User: The target is the ribonuclease VapC from Planctomycetaceae: MATSGAYLLDTNILVHLIRRSIVGVAIESQFGLASSLNRCVISVVTVGEMYALAKKLNWGGTRQSNLAQLLGQVVWVDISHPDILAAYGDLDDVSSRSGRTMGKNDVWIAATAKVSGATLLTTDGDFDHLHVSHLNRIRIDSRSGQPLP

The starting minibinder is: QEGNRATLVKVTKKQFEENKDKIKEEAKEYLRKYRGIKDEKEVEKLADEYMEEQSKRGPKGDDDKNKDFYIFAPFAMLAALLSFGLFPAFSND

Folding the sequences together gives this model.
Amino acid sequence: MATSGAYLLDTNILVHLIRRSIVGVAIESQFGLASSLNRCVISVVTVGEMYALAKKLNWGGTRQSNLAQLLGQVVWVDISHPDILAAYGDLDDVSSRSGRTMGKNDVWIAATAKVSGATLLTTDGDFDHLHVSHLNRIRIDSRSGQPLP
Amino acid sequence: QEGNRATLVKVTKKQFEENKDKIKEEAKEYLRKYRGIKDEKEVEKLADEYMEEQSKRGPKGDDDKNKDFYIFAPFAMLAALLSFGLFPAFSND
């Protein structure tokens, strides 16, 4: 099951890791997420989402500390690369033509996965129409932490 | 614990291999300076892991050695990588 290269983590995956839920522990163990400086990447838009979510959920000191630790361990991938900018336009267009309206940050995340070749770990189906033709993703069952078929 | 901001750097396998010692030394400096790692054995281990993970993103063997792929480069490394010529497709005039 292991893939070469980096895993790109979306917001929901990070929430599981920060909460240290049973699901988060399963994900961390199965994908070896804690073991190297370059196995886990996130988009800078996801950093912004995590800060907003921490405020919305009124996270206390423990979860704020876990967030700071996680953000200090992962690589934050910038979105300003010209190929990522171009991919954003392409994937937004592809999604619209498929009858799918993606959230704007999801389009940035998808563009980053497409250009980088990183495998996107996510708990939702918002990227299903882009998997395999545009990007590689592993969809994680939010109840068990196991990859869905 | 501020983020380790990075971007993608477009390289060929040839460029990566020709510069891998230089890239590794810059990764070690990044680990020392921006990640604060003081144990040189740990710096060496993590730099090796970084180089291995970036190498895996490229084409295998010598096939398509001029094909572009992307490595993750922390911002702190960008000036050095540019000086090695690793940013030519990334930089538009």

Where do they meet?

Expert: All structures and binding outcomes here are computed, not measured. Binder Asn4 and Ala6 pair backbone to backbone with the target strand around Trp76. Binder Leu8, Tyr70 and Phe72 cover a largely nonpolar target surface including Val41, Val77, Ile84 and Val115, while the binder's first two helices meet the target loop from Ser36 to Arg39.

User: Is binding preserved, improved, or reduced following N4P/Y70F/L78F in the binder?

Expert: Reduced, in the prediction, with no reliable placement on the target. Proline lacks the backbone NH that binder Asn4 can offer for pairing, and phenylalanine lacks the hydroxyl linking binder Tyr70 to target Asp83. Either could matter. Binder Leu78 has no stable contact to lose.

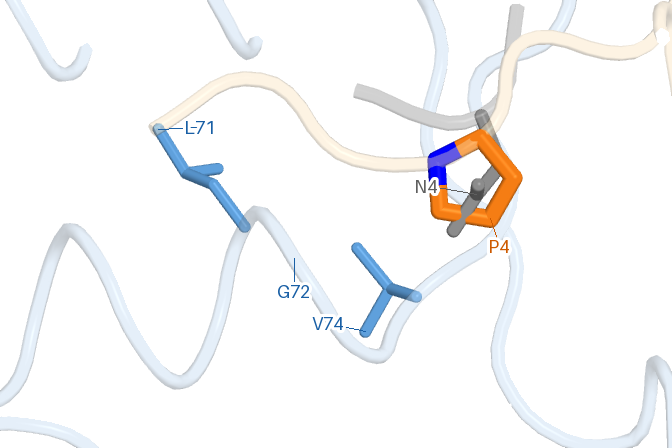
N4P near target Leu71, Gly72 and Val74, with the old side chain gray, the new one orange and target residues blue. Each close-up shows one of several predicted models, with close polar atoms joined by dashes; the description keeps to bonds found in a majority of the models.

User: What's A6L/L31M/R57K likely to do to binding?

Expert: Likely diminish it, and the modelled arrangement becomes uncertain. Leucine may crowd the strand pairing at binder position 6, or lysine may miss the hydrogen bond from binder Arg57 to the backbone of target Ser116. Binder Leu31, which rests on target Leu37, changes too.

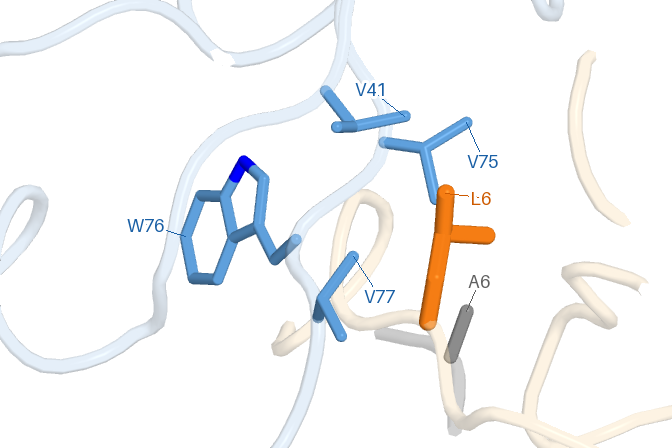
A6L laid onto the earlier pose, beside target Val41, Val75, Trp76 and Val77.

User: Describe the change in predicted affinity resulting from L8W/K56E/F72Y.

Expert: Predicted affinity falls, without a trustworthy complex to inspect. Binder Leu8 sits against target Ile84 and Val115, and binder Phe72 against target Val41 and Val77, so added bulk or polarity may fit poorly. K56E also reverses a charge beside target Ser4.

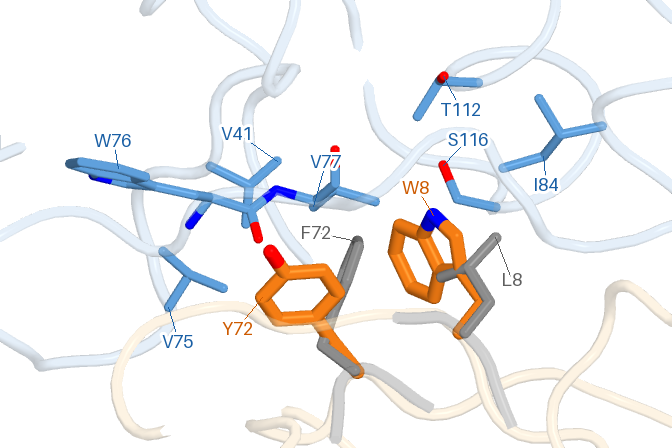
L8W/F72Y laid onto the earlier pose, with target Val41, Val77, Ile84 and Ser116.

User: Does N4M/R35Y/Y70L preserve, improve, or reduce binding?

Expert: It reduces predicted binding, and the new contacts are uncertain. Binder Asn4 and Arg35 hydrogen-bond to the backbone of target Gly72, and binder Tyr70 to target Asp83. Replacing those polar groups plausibly contributes.

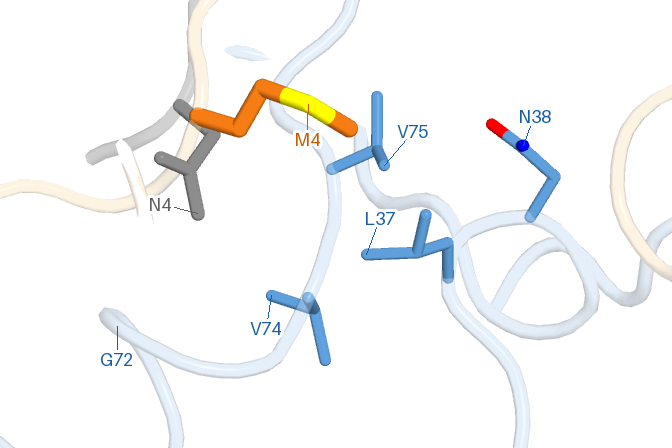
N4M beside target Leu37, Asn38, Gly72 and Val74.

User: What's E53D/F72W likely to do?

Expert: Likely diminish binding; the prediction finds no dependable fit. The shorter aspartate may strain the salt bridge from binder Glu53 to target Arg39, while tryptophan may be too large for the space binder Phe72 fills.

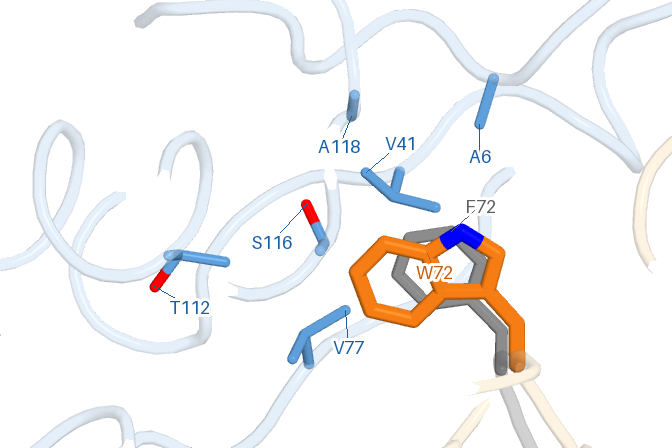
F72W among target Ala6, Val41, Val77 and Ser116.

User: How does predicted affinity change with R57M/F75Y?

Expert: It rises, and this becomes the working design. In the binder's second helix, Met57 gives up arginine's hydrogen bond to target Ser116 and lies against target Gly5, Gly117 and Ala118, small residues that a flexible nonpolar chain can approach closely. In the third helix, Tyr75 keeps the ring contact with target Asp78 and adds a hydrogen bond to it. Either substitution could supply the gain.

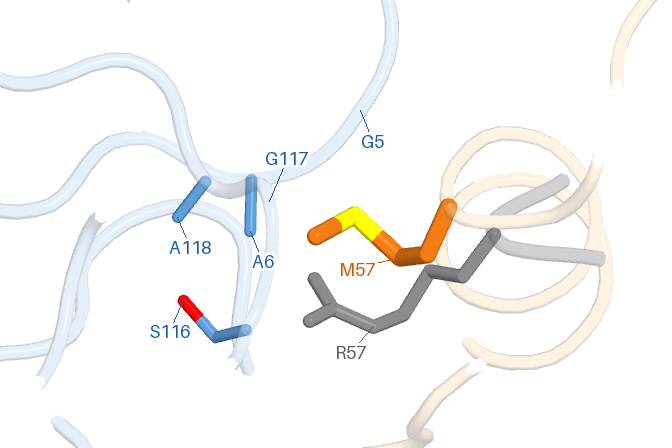
R57M beside target Gly5, Ser116, Gly117 and Ala118.

User: Is binding preserved, improved, or reduced following R35K/M57R/Y70F?

Expert: Greatly reduced, as predicted against the new working design, with no settled binding mode. This step removes binder Met57 and the hydroxyl that reaches target Asp83, both plausible costs. Binder Arg35 only grazes the target beforehand.

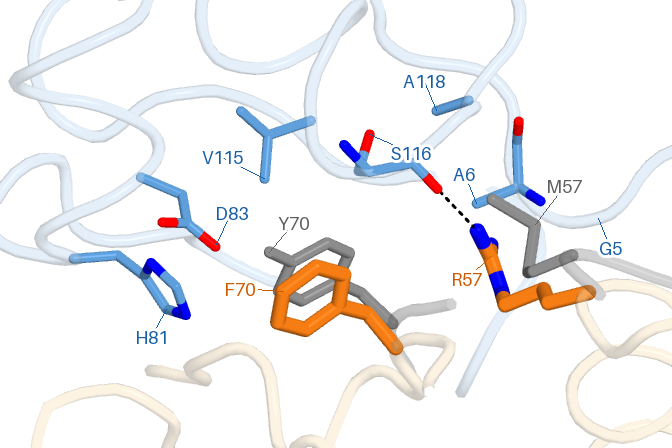
M57R/Y70F with target Gly5, Asp83, Val115 and Ala118.

User: What's R35Q/L46M likely to do to binding?

Expert: Likely nothing: predicted binding is about the same, so the working design stays. Both helical positions touch the target lightly before and after, with binder Gln35 near target Gln73 and binder Met46 near target Asn38. Binder Asn4 loses a hydrogen bond to target Leu71 at no evident net cost.

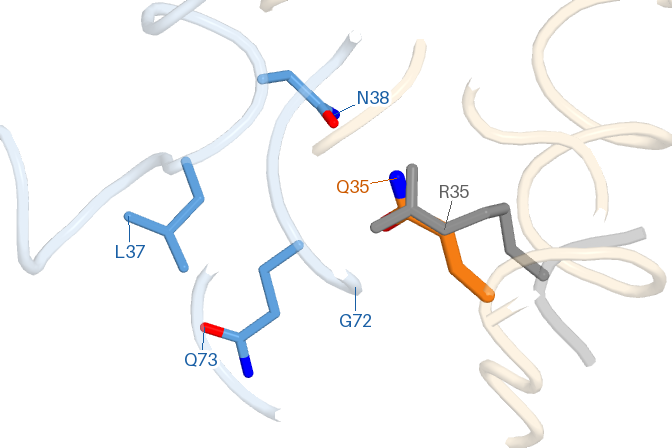
R35Q near target Leu37, Asn38, Gly72 and Gln73.

User: Describe the change in predicted affinity from E2L/L8D/Y70F.

Expert: It falls sharply, and the binder cannot be placed with confidence. Aspartate at binder position 8 would put a charge against target Ile84 and Val115, probably an expensive burial. However, Y70F also removes the bond to target Asp83. Binder Glu2 has no consistent contact.

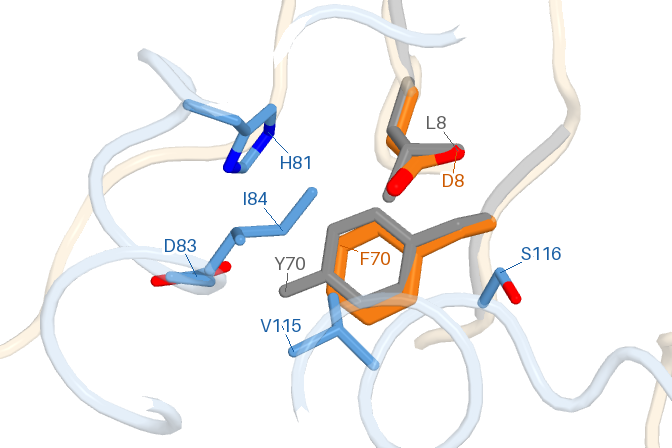
L8D/Y70F laid onto the earlier pose, near target His81, Asp83, Ile84 and Val115.

User: Does R5K/K10R preserve, improve, or reduce binding?

Expert: It greatly reduces predicted binding and leaves the complex unresolved. Binder Arg5 forms a salt bridge with target Asp78, and binder Lys10 with target Asp83. Both substitutions keep the charge, which suggests that reach or shape matters in at least one position.

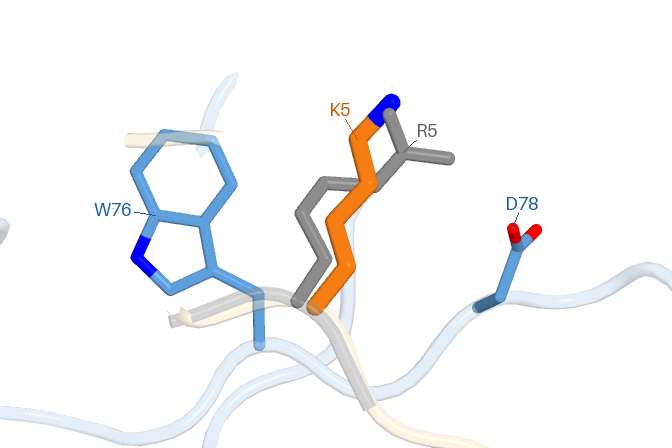
R5K beside target Trp76 and Asp78.

User: What's N4P/T7I/L8I likely to do?

Expert: Likely diminish binding severely, with no credible docking predicted. Binder Asn4 hydrogen-bonds to the backbones of target Leu71, Gly72, Val74 and Trp76, a network proline cannot reproduce. Binder Thr7 only brushes target His81, but reshaping binder Leu8 could add to the loss.

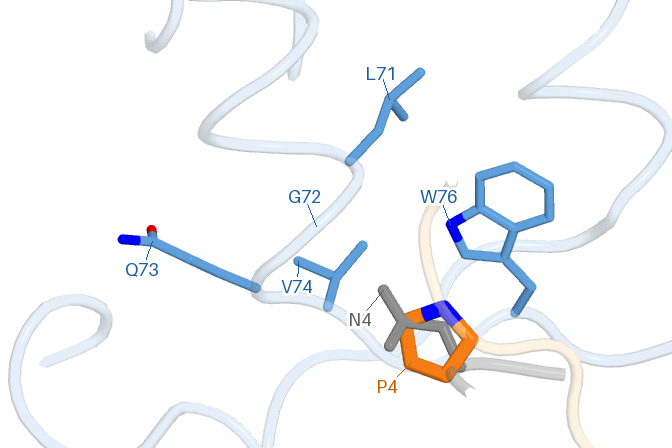
N4P with target Leu71, Gly72, Val74 and Trp76.

User: What happens to predicted affinity with E49R/F72Y?

Expert: It falls steeply, and the new geometry is unclear. Tyrosine would bring a hydroxyl into the mostly nonpolar seat of binder Phe72. Binder Glu49 merely skims target Ser35 and Ser36, though arginine there might repel target Arg39.

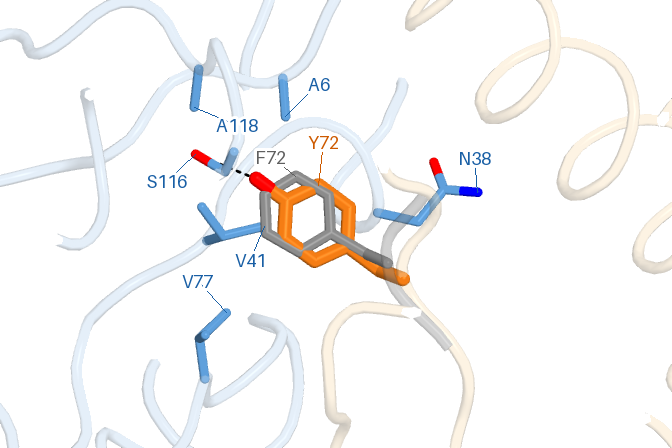
F72Y among target Val41, Val77, Ser116 and Ala118.

User: Is binding preserved, improved, or reduced following L8I/E49F/Y50F?

Expert: Reduced, by prediction. Binder Ile8 touches target His81 and Ile84 but loses leucine's hold on target Val115 and Ser116. Binder Phe49 gains contact with target Ser36 and Arg39, whereas binder Phe50 lets go of target Leu37 and Asn38. The lost packing seems to outweigh the new.

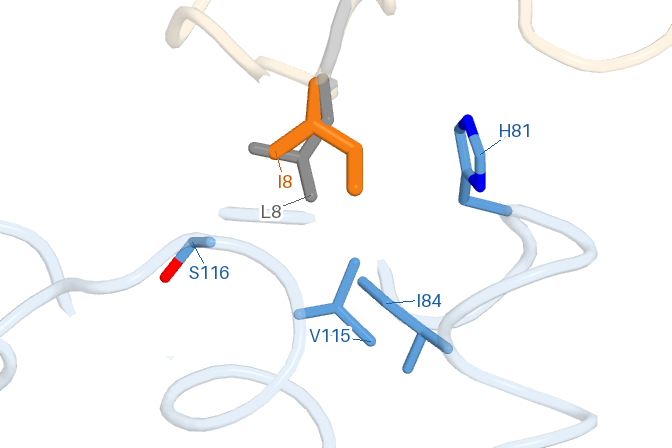
L8I beside target His81, Ile84, Val115 and Ser116.

User: What's N4V/L31M/Q54S likely to do to binding?

Expert: Likely diminish it, with the predicted placement in doubt. Valine cannot make the side-chain hydrogen bonds of binder Asn4, a reading consistent with the proline and methionine variants. Still, none isolates that position, and here binder Leu31 also changes against target Leu37. Binder Gln54 has no regular contact.

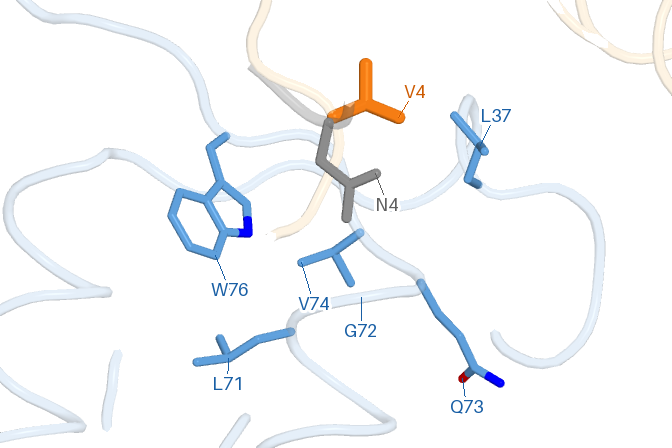
N4V near target Leu71, Gly72, Val74 and Trp76.

User: Describe the change in predicted affinity resulting from R35K/M57R.

Expert: It drops sharply even with binder Tyr70 intact, and no convincing complex emerges. Losing the packing of binder Met57 may contribute, but the starting design docks with arginine there, so the contacts don't fully explain the drop.

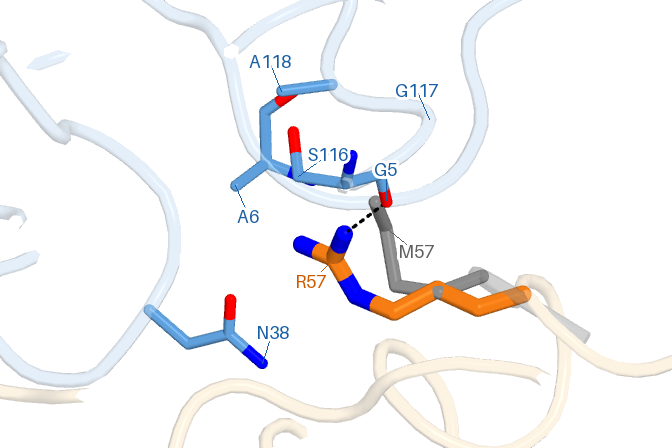
M57R beside target Gly5, Ser116, Gly117 and Ala118.

User: Does E53I preserve, improve, or reduce binding?

Expert: It greatly improves predicted binding and joins the working design. Binder Glu53, in the second helix, has a hydrogen bond to target Ser36 and a salt bridge to target Arg39. Isoleucine instead nestles against target Gly5, Ala6, Asn38 and Arg39. Binder Met57 also reaches target Ala6, while binder Phe90 leaves target Pro82. This lone substitution earns the credit, probably because nonpolar packing here is worth more than polar bonds that compete with water.

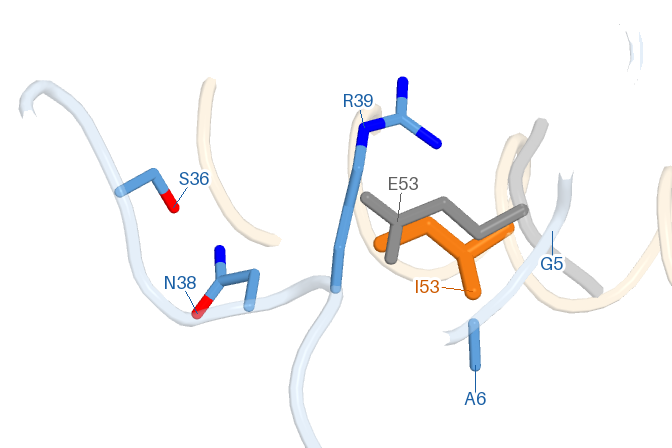
E53I among target Gly5, Ala6, Ser36, Asn38 and Arg39.

User: What's A6V/K45R/K56A likely to do?

Expert: Likely enhance binding, and on that prediction all three enter the working design. Binder Val6 keeps the backbone pairing and adds contact with target Val75 and Val77; valine suits strands and may fit where the larger leucine would crowd. Binder Arg45 hydrogen-bonds to the backbone of target Ser35, where lysine has no lasting contact. Binder Ala56 touches target Ser4 instead of Gly5 and removes a positive charge near target Arg39. Their separate shares are unknown.

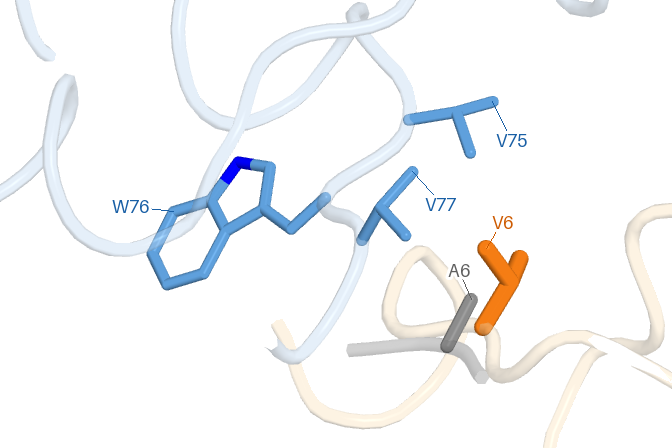
A6V against target Val75, Trp76 and Val77.

User: How does predicted affinity change with L46R/P88K?

Expert: It falls, so neither is kept. Binder Leu46 rests on target Leu37 and hydrogen-bonds through its backbone to target Asn38, whereas arginine only grazes Asn38. Binder Arg35 also loses its grip on target Leu37, suggesting a loosening along that loop. P88K gives up just a faint contact with target His81.

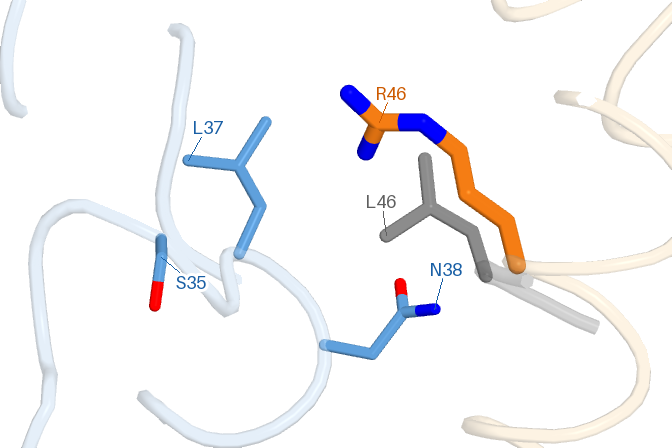
L46R near target Ser35, Leu37 and Asn38.

User: Which design comes out best, and what does this target want?

Expert: The best carries A6V/K45R/E53I/K56A/R57M/F75Y. It has a confidently modelled interface and far better predicted binding than the start.

Its sequence is: QEGNRVTLVKVTKKQFEENKDKIKEEAKEYLRKYRGIKDEKEVERLADEYMEIQSAMGPKGDDDKNKDFYIFAPYAMLAALLSFGLFPAFSND

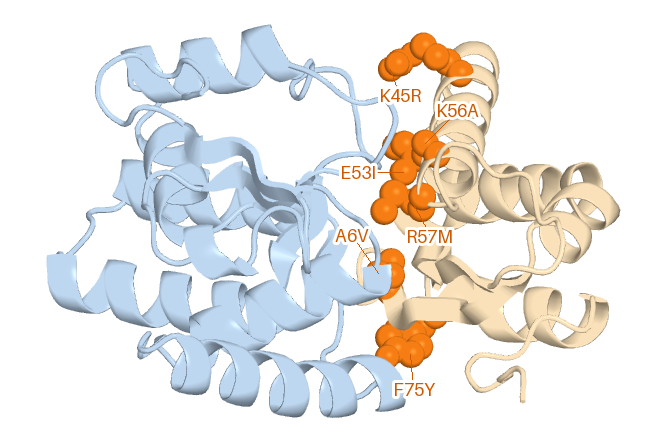
The whole final complex, with the target pale blue, the binder pale orange and side chains that differ from the start as orange spheres.

The predictions favor a binder that pairs with the target's Trp76 strand, using Asn4 for hydrogen bonds and a compact nonpolar Val6 for packing. Binder Leu8 and Phe72 cover the adjoining nonpolar surface. The target's acids take polar partners: binder Arg5 and Tyr75 for Asp78, and binder Lys10 and Tyr70 for Asp83.

Along the binder's second helix, they favor nonpolar Ile53 and Met57 near target Gly5, a small neutral Ala56, and Arg45 and Leu46 against the target loop around Leu37. Ile53 has the clearest support, since the other preferences are inferred from contacts and combined substitutions.

They disfavor variants that replace binder Asn4, add bulk or polarity at binder positions 8 and 72, or remove the hydroxyl of binder Tyr70. Even exchanging arginine and lysine, or turning leucine into isoleucine, deserves caution where the existing side chain already fits.